The target is a histidine kinase from Bradymonadaceae, possibly just one domain of it: MNSMVGDLLNRKGRFVHSIDPGATVFDAISKMVDLSIGSLLVVDNTQALAGIITSTDYLKKVALQGRSSRTSFVIEIMNPDLVFINERFSIPRCLYLMTEHRVHYLPVLEDGELSGIISIGDCAREIAYDHDVTVQYFTDLIERRYPV

The starting nanobody, numbered sequentially along the chain: QVQLQESGGGLVQAGGSLRLSCAASGRTKRINAMGWFRQAPGKEREFVAAISRITGSTKYVDSVKGRFTISRDNSKNTVYLEMNSLKPEDTAVYYCGANEGYLSQMRRVSDVDYWGQGTQVTVSS

Structure prediction before any mutation:
């Protein structure tokens, strides 16, 4: 695998959807549903990164606890203990970290600044893309050396 | 390579206060969290407090909650430990620790990638 996180972000885009720690969980899950995404970065009113909230956090900490998402707040259920990467991480290493730490999303920081976010699905698509490009490269090389 | 330099230790009477500082130098952009551990004579090094350089999240061991406050100044690559209502059992060598890589916080000795040389805190009766 030759792809790095930076290459993936260049293909996927770098915008990261966020939410305030004082927002309701209902607002967070509504935004996730509307955008068809499974996580939001939590960024406070000073634009500082405070954590990450996922749909799994809602399920485990609100829905399954019998709480209301309308009266629960993002800061109460978010994970402030991030697992994160930089743009020079390989895609297989990202999958390893996701598996090891049981997370489906990794924020990307470069020089202390948010550069993007990747999901396990993004990694899977990048592996499939990189595999096709690698296969085509070797196929072209073989056909040039051993023409029919 | 990161170097950590502690300061602010000393001798203080029970009930008193001290402020520890830890300045990081070198390749500090990879540091994700900084904090304090302590080791009393004959005991293992134990976690005291840590703060994420990324999120500002703080963690404390239960025995210091409400008495100790950790804070950061990212522009100076420095963390501070304000120690109030000090007790004789707080007597120890206090070590600054820092971690890097992919974790934004630390709680265990095994999470620490860089150690300072330590500063002595002595609390007399």
């Amino acid at each position: 695998m030759n792809s790095m996180v930076g290459d993936l972000l260049n293909r996927k885009g770098r915008f990261v959807h966020s939410i305030d720690p004082g927002a309701t969980v209902f607002d967070a899950i509504s935004k996730m549903v509307d955008l068809s995404i499974g996580s939001l970065l939590v960024v406070d009113n000073t634009q500082a990164l405070a954590g990450i909230i996922t749909s799994t956090d809602y399920l485990k900490k609100v829905a399954l606890q019998g709480r209301s998402s309308r009266t629960s707040f993002v800061i109460e259920i978010m994970n402030p203990d991030l697992v994160f990467i930089n743009e020079r991480f390989s895609i297989p290493r990202c999958l390893y970290l996701m598996t090891e730490h049981r997370v489906h999303y990794l924020p990307v920081l470069e020089d202390g600044e948010l550069s993007g976010i990747i999901s396990i699905g993004d990694c899977a698509r990048e592996i499939a893309y990189d595999h096709d490009v690698t296969v085509q490269y070797f196929t072209d090389l073989i056909e040039r050396r051993y023409p029919v | 390579q990161v170097q950590l330099q502690e300061s602010g230790g000393g001798l203080v009477q029970a009930g008193g206060s001290l402020r520890l500082s830890c300045a990081a130098s070198g390749r500090t952009k990879r540091i994700n969290a900084m904090g304090w551990f302590r080791q009393a004579p004959g005991k293992e090094r134990e976690f005291v407090a840590a703060i994420s350089r990324i999120t500002g999240s703080t963690k404390y061991v239960d025995s210091v909650k409400g008495r100790f406050t950790i804070s950061r100044d990212n522009s100076k690559n420095t963390v501070y430990l304000e120690m109030n209502s000090l007790k004789p059992e707080d007597t120890a060598v206090y070590y600054c620790g820092a971690n890097e890589g992919y974790l934004s916080q630390m709680r265990r000795v095994s999470d620490v990638d860089y150690w300072g040389q330590g500063t002595q805190v002595t609390v007399s009766s």

All structures and changes in binding described here are predictions, not measurements.

## Round 1: positions 54 and 55

I54L+T55R changes two CDR2 residues whose contacts are unknown, since the starting nanobody cannot be placed reliably on the target. The pair is predicted to weaken binding. The variant's placement is also uncertain, so no contact explains the result, and the starting design remains the parent.

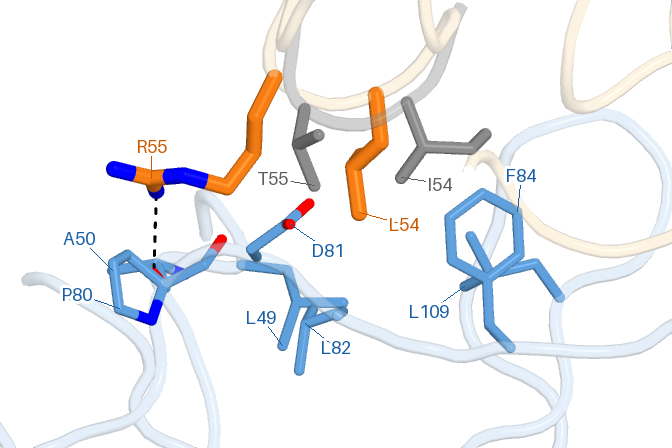
I54L+T55R near target Leu49, Ala50 and Phe84, with the old binder laid onto the new pose (old side chains gray, new ones orange, target residues blue). Each close-up shows one of several predicted models, with close polar atoms joined by dashes; only those that persist from model to model count as bonds in the text.

## Round 2: positions 102 and 103

Y102G+L103S shrinks two CDR3 residues, again with no known contacts. This is predicted to strengthen binding greatly, and the variant becomes the parent. A credible pose emerges: Gly102 forms a backbone-to-backbone hydrogen bond with target Phe84, while Ser103 grazes target Leu82, Val83 and His101. Shedding bulk probably lets the two main chains approach each other, though neither mutation can be credited alone.

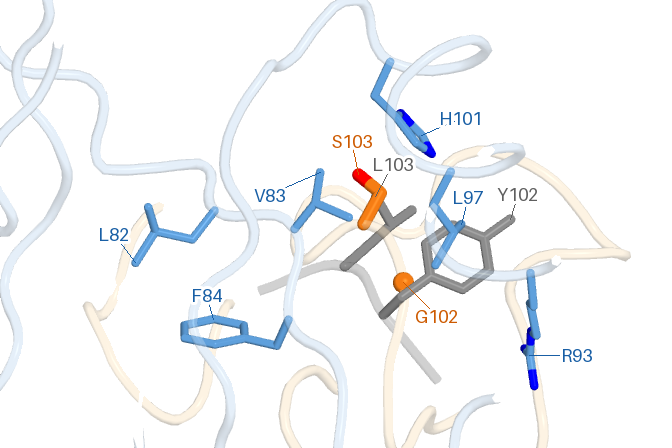
Y102G+L103S beside target Leu82, Val83, Phe84 and His101.

## Round 3: positions 32 and 57

In N32V+S57F, CDR1's Asn32 starts against target Phe84, while CDR2's Ser57 touches target Pro80 and hydrogen-bonds to Asp81. The combination is computed to be favorable and is carried forward. Val32 keeps the Phe84 contact, and Phe57 lies against Pro80 and Asp81. Added nonpolar contact may outweigh the losses: the Asp81 hydrogen bond, and binder Ser104's contact with Phe84 and backbone pairing with target Leu82.

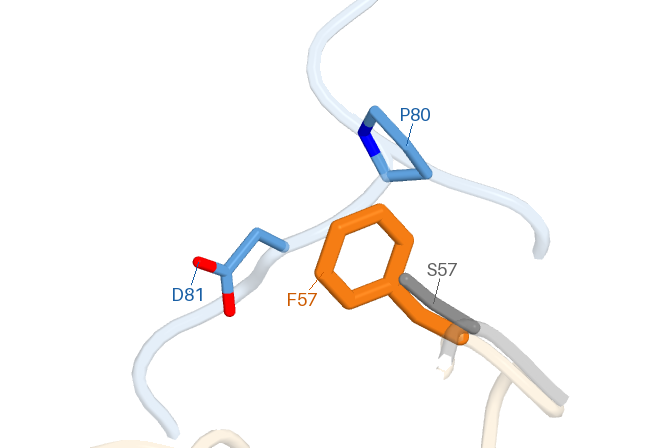
S57F next to target Pro80 and Asp81.

## Round 4: position 30

R30E reverses a CDR1 charge that forms a salt bridge with target Asp111 but sits near the like-charged target Arg88. Predicted binding is essentially unchanged, so the parent stays. Glu30 now pairs with Arg88 and faces Asp111, and binder Gln105 picks up contact with target His101. With both charges nearby, the reversal seems to trade one attraction and repulsion for another.

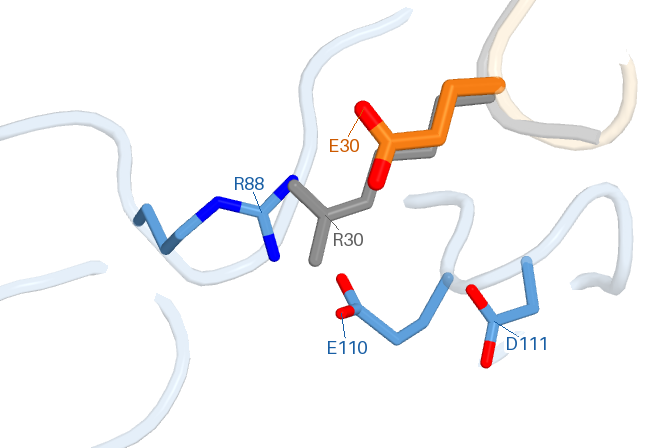
R30E near target Arg88, Glu110 and Asp111.

## Round 5: position 32

V32T puts a hydroxyl on the binder side chain resting against target Phe84. The change is computed to be neutral and is not kept. Thr32 touches the same ring, suggesting that a similar branched shape is enough here, even with added polarity.

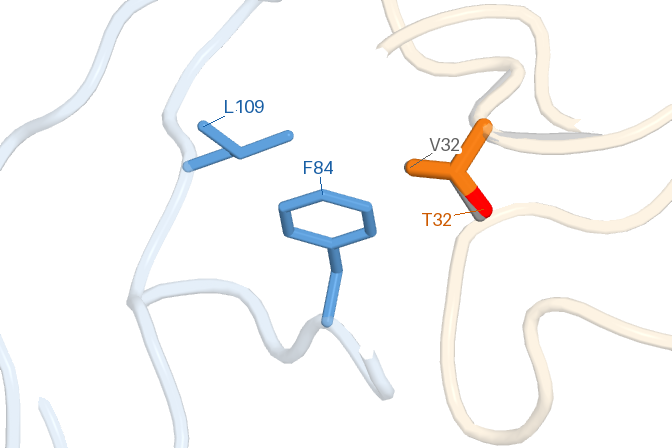
V32T with target Phe84 and Leu109.

## Round 6: positions 57, 101, 103 and 111

F57L+G101A+S103N+D111E alters CDR2 and CDR3. Beforehand, Phe57 covers target Pro80 and Asp81, Gly101 skims target Phe84 and Phe89, Ser103 brushes target Val83 and His101, and the binder's Asp111 has no lasting contact. Together the mutations are predicted to strengthen binding, giving a new parent.

Ala101 nestles against target Phe84, Ile85 and Phe89, Leu57 keeps the same partners, and Asn103 and Glu111 make no stable contact. Salt bridges from binder Arg30 to target Asp111 and binder Arg108 to target Glu100 disappear, as does binder Gln105's packing against Asp81. Alanine's methyl filling a hydrophobic niche is the most plausible gain, but it is not isolated.

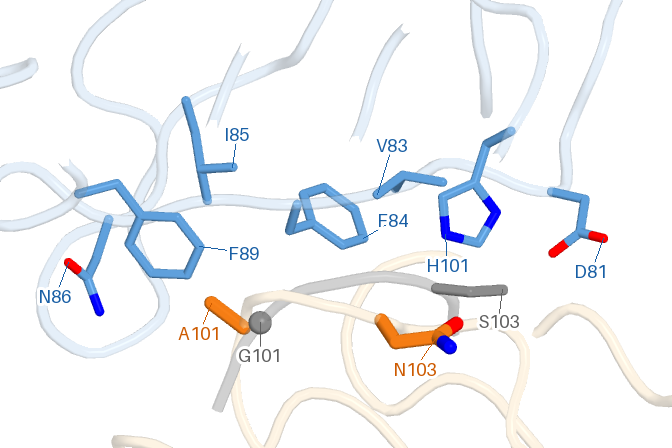
G101A+S103N with target Val83, Phe84, Ile85, Phe89 and His101.

## Round 7: positions 30 and 32

R30E+V32L changes the binder's Arg30, close to target Arg88, and Val32, against target Phe84. The result is computed to be unfavorable and is dropped. Glu30 only grazes Arg88, and although Leu32 still meets Phe84, binder Ala101 no longer does. Binder Lys29 loses its backbone bond to target Gly112, while Gln105 regains packing against target Asp81. Since R30E was neutral on an earlier parent, crowding by leucine is a reasonable suspect.

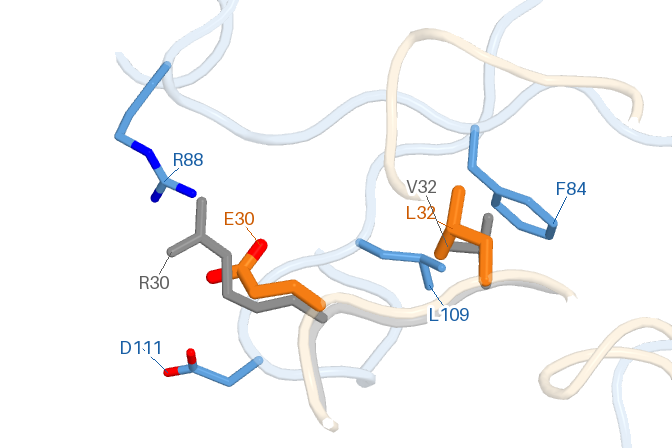
R30E+V32L near target Phe84, Arg88 and Asp111.

## Round 8: positions 30, 57, 102 and 104

R30E+L57D+G102F+S104T spans all three CDRs. In the parent, Arg30 neighbors target Arg88, Leu57 rests on target Pro80 and Asp81, and Gly102 and Ser104 hydrogen-bond to the backbone of target Phe84 and Leu82, respectively. The set is predicted to weaken binding severely and is discarded. No reliable pose remains. Asp57 could repel Asp81, and Phe102 could obstruct the close backbone approach, but these effects cannot be separated.

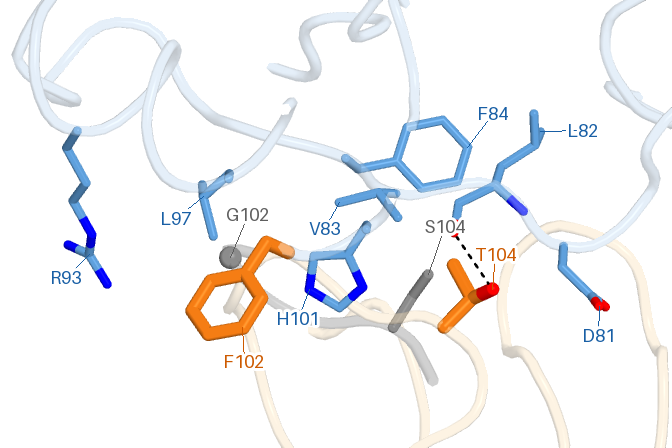
G102F+S104T with target Leu82, Phe84, Arg93 and Leu97.

## Round 9: positions 29, 54, 55 and 103

With K29R+I54T+T55L+N103K, three of the replaced residues touch the target: Lys29 meets Asp111 and pairs with Gly112's backbone, Ile54 lies against Leu49, Phe84 and Leu109, and Thr55 contacts Leu49 and Ala50. Binder Asn103 has no regular partner. This is computed to be strongly unfavorable, and the parent stands. The complex can no longer be modelled with confidence. Putting a smaller, polar threonine into Ile54's hydrophobic patch is one possible cause.

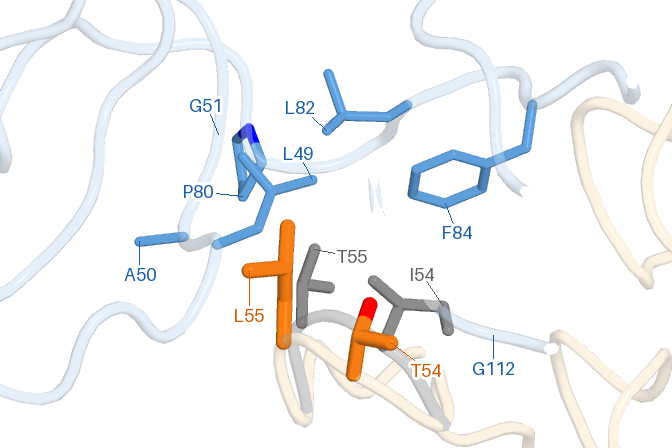
I54T+T55L near target Leu49, Ala50 and Phe84, with the variant laid onto the parent's pose.

## Round 10: positions 102 and 104

G102S+S104T slightly enlarges the CDR3 residues that bond to the backbone of target Phe84 and Leu82. Even these small additions are predicted to weaken binding sharply, so neither is kept. Both hydrogen bonds survive, Ser102 adds contact with target Phe89 and Leu97, and Thr104 touches Phe84. The contacts alone do not explain the loss; perhaps the fit is too tight, or the loop needs a backbone shape that glycine adopts more easily.

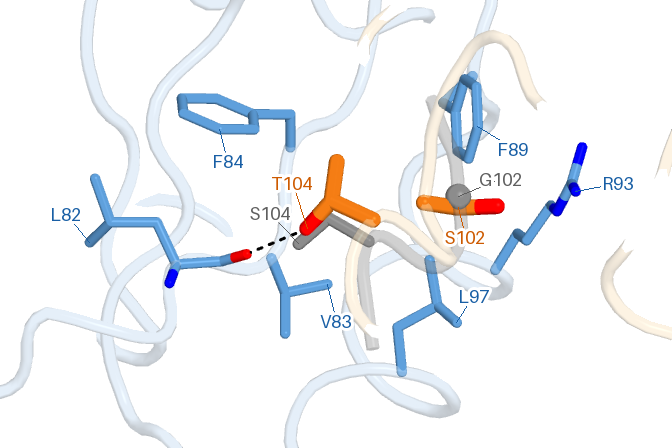
G102S+S104T with target Leu82, Phe84, Phe89 and Leu97.

## Round 11: positions 29, 102, 103 and 105

K29L+G102Y+N103S+Q105N replaces Lys29 (against target Asp111 and bonded to Gly112), Gly102 (paired with target Phe84), the unengaged Asn103, and Gln105 (bonded to target Asp81 and touching His101). The variant is computed to be highly unfavorable and is set aside.

Tyr102 keeps the backbone bond, hydrogen-bonds to target Arg93 and touches Leu97. Ser103 brushes target Leu82, whose backbone now pairs with binder Ser104's. However, Leu29 loses Asp111, Asn105 disengages, and binder Ala101 leaves target Phe84 and Ile85. The tyrosine may gain its contacts by displacing its neighbor.

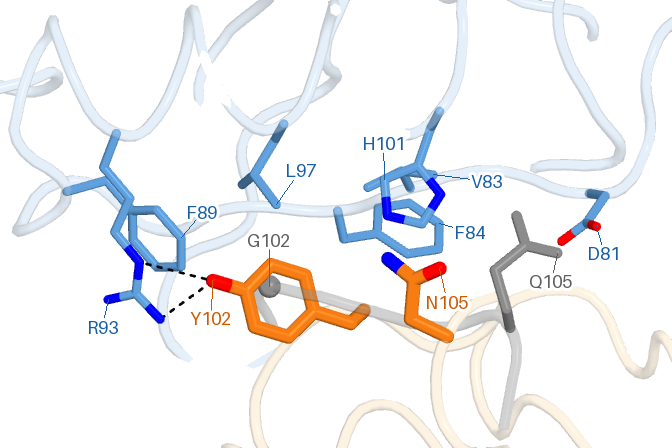
G102Y+Q105N with target Asp81, Phe84, Arg93, Leu97 and His101.

## Round 12: positions 32 and 102

V32L+G102F enlarges two binder residues that meet target Phe84, Val32 by packing and Gly102 through its backbone. A large weakening of binding is predicted, and the parent is retained. Both Phe84 contacts persist and Phe102 reaches target Phe89 and Leu97, but binder Ala101 again loses Phe84 and Ile85. Extra bulk here apparently disturbs the existing fit.

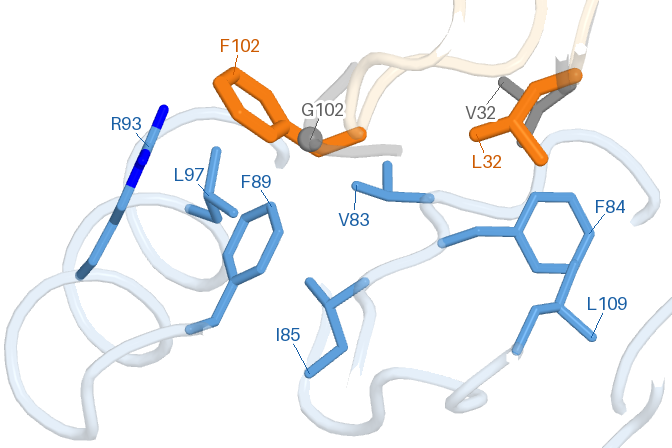
V32L+G102F around target Phe84, Ile85, Phe89 and Leu97.

## Round 13: position 105

Q105T shortens a CDR3 residue that hydrogen-bonds to target Asp81 and leans on target His101. It is predicted to leave binding about the same and is not adopted. Thr105 only just reaches either residue, so glutamine's contacts seem to contribute little in this parent, perhaps because water competes for such polar groups.

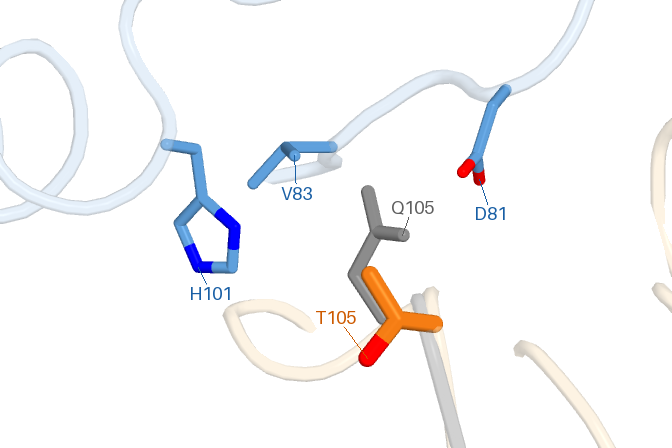
Q105T near target Asp81, Val83 and His101.

## Round 14: position 57

L57F restores the CDR2 aromatic where leucine rests on target Pro80 and Asp81. This single mutation is predicted to strengthen binding and joins the parent. Phe57 has the same partners, but its flat face probably suits the proline ring better. Binder Gln105 also shifts, moving its hydrogen bond to Asp81's backbone and settling against Asp81 and target Val83. Round 6 therefore probably gained despite F57L.

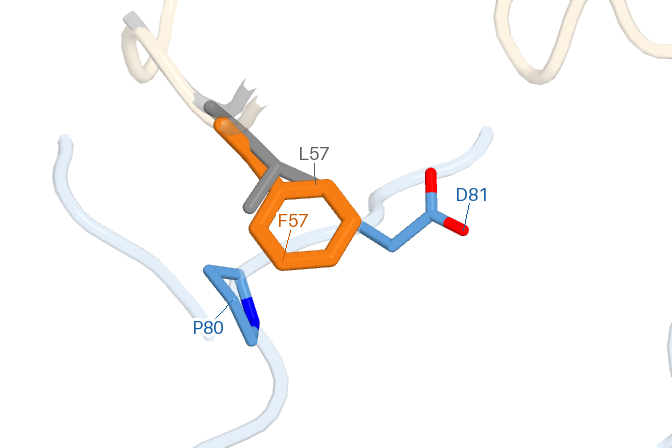
L57F beside target Pro80 and Asp81.

## Round 15: positions 101 and 105

A101G+Q105T trims Ala101, which contacts target Phe84, Ile85 and Phe89, and Gln105, which now touches target Asp81 and Val83 and hydrogen-bonds to His101 and Asp81's backbone. The pair is computed to be unfavorable and is not kept. Gly101 merely skims the two rings, and Thr105 grazes Asp81. Q105T's earlier neutrality points toward the missing methyl, although glutamine has more to lose in this parent.

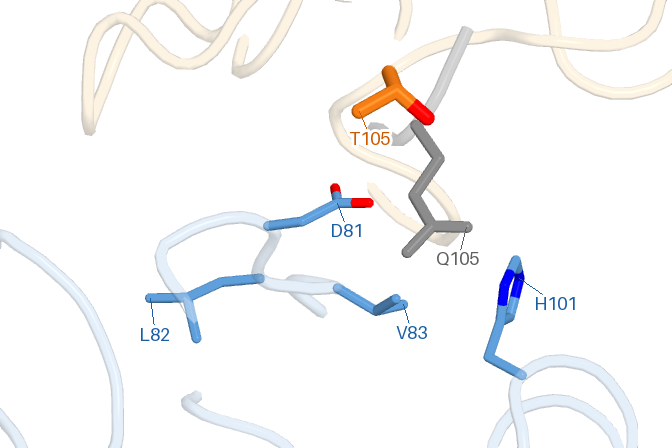
Q105T with target Asp81, Leu82, Val83 and His101.

## Round 16: positions 30, 58, 101 and 105

R30S+T58A+A101G+Q105T repeats those two mutations and also replaces binder Arg30, near target Arg88, and Thr58, which has no lasting contact. Binding is again predicted to weaken, leaving the parent in place. Ser30 and Ala58 do not engage the target, Gly101 makes only faint contact, and Thr105 rests on target Asp81. Removing the like-charge pairing evidently does not make up for the thinner CDR3 interface.

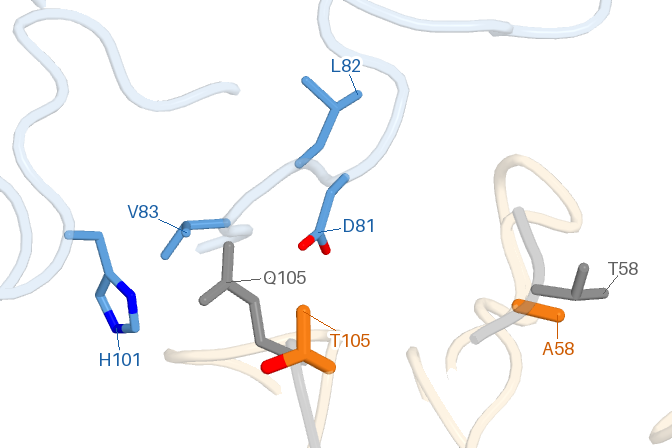
T58A+Q105T with target Asp81, Val83 and His101.

## Round 17: positions 100 and 103

E100D+N103S shortens the binder's Glu100 and Asn103, neither of which touches the target consistently. The change is computed to be unfavorable and is dropped. The replacements make no stable contact either, but binder Gln105 loses its hydrogen bond to target His101. Any effect is probably indirect, through the shape of CDR3.

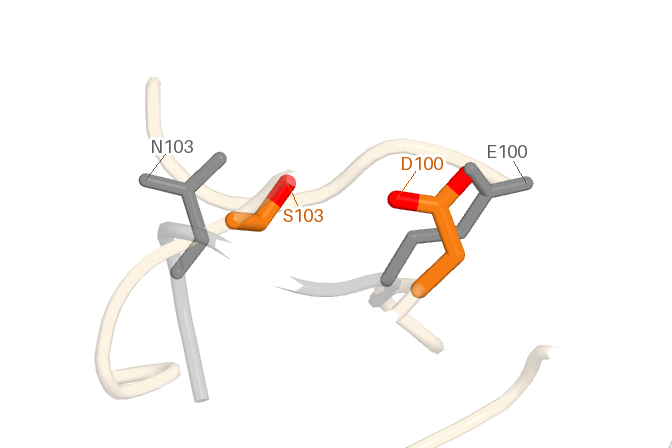
E100D+N103S, with no target residue close enough to draw.

## Round 18: positions 52 and 54

S52V+I54F enlarges CDR2's Ser52, which brushes target Phe84, and Ile54, which sits against target Leu49, Phe84 and Leu109. These mutations are predicted to weaken binding and are not retained. Val52 lightly touches target Pro80, Asp81 and Phe84, while Phe54 trades Leu49 for target Gly112. Binder Lys29 loses target Asp111, though Gln105 gains a hydrogen bond to Asp81. The ring may fit this patch less well than isoleucine does.

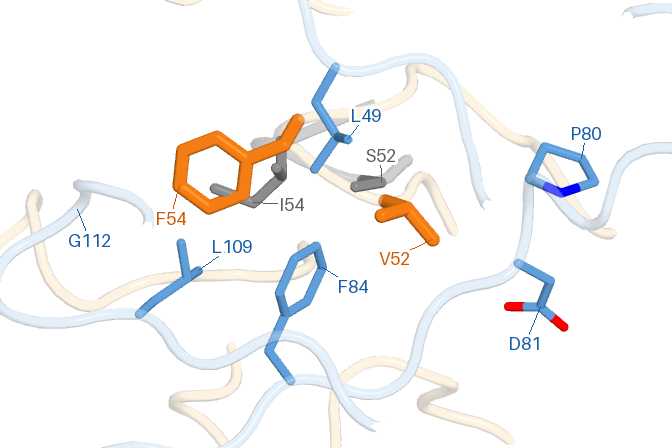
S52V+I54F with target Leu49, Phe84, Leu109 and Gly112.

## What the predictions favor

The best design is the parent from round 14, carrying N32V+S57F+G101A+Y102G+L103N+D111E. It has a confidently modelled interface and is predicted to bind far more strongly than the start.

Its sequence: QVQLQESGGGLVQAGGSLRLSCAASGRTKRIVAMGWFRQAPGKEREFVAAISRITGFTKYVDSVKGRFTISRDNSKNTVYLEMNSLKPEDTAVYYCGANEAGNSQMRRVSEVDYWGQGTQVTVSS

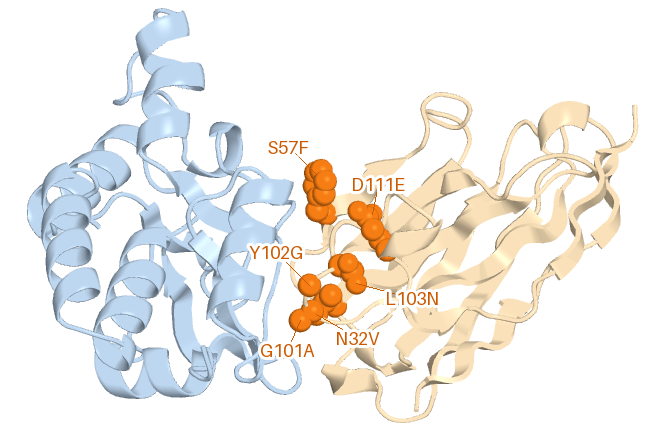
The final complex, with the target pale blue, the binder pale orange and side chains that differ from the start as orange spheres.

The predictions favor a CDR3 that runs closely along the target's loop from Asp81 to Ile85. Binder Gly102 and Ser104 bond to its backbone, and the small, nonpolar Ala101 fits against target Phe84, Ile85 and Phe89. In CDR2, they favor aliphatic Ile54 against target Leu49, Phe84 and Leu109, with Thr55 bonding to target Pro80's backbone. Phenylalanine over leucine at binder position 57, against Pro80, is the only gain shown by a single mutation.

Polar residues complete the interface: binder Lys29 pairs with target Gly112's backbone, Lys59 and Arg108 form salt bridges with target Asp81 and Glu100, and Gln105 reaches target Asp81 and His101. Binder position 32 accepts valine or threonine, and reversing the charge at 30 brings no predicted benefit.

Above all, the predictions argue against a side chain at binder position 102. Every variant replacing that glycine is computed to be strongly unfavorable, even when it adds contacts, although each carries other mutations too. With the same caveat, they disfavor leucine at 32, a return to glycine at 101, and replacing Ile54.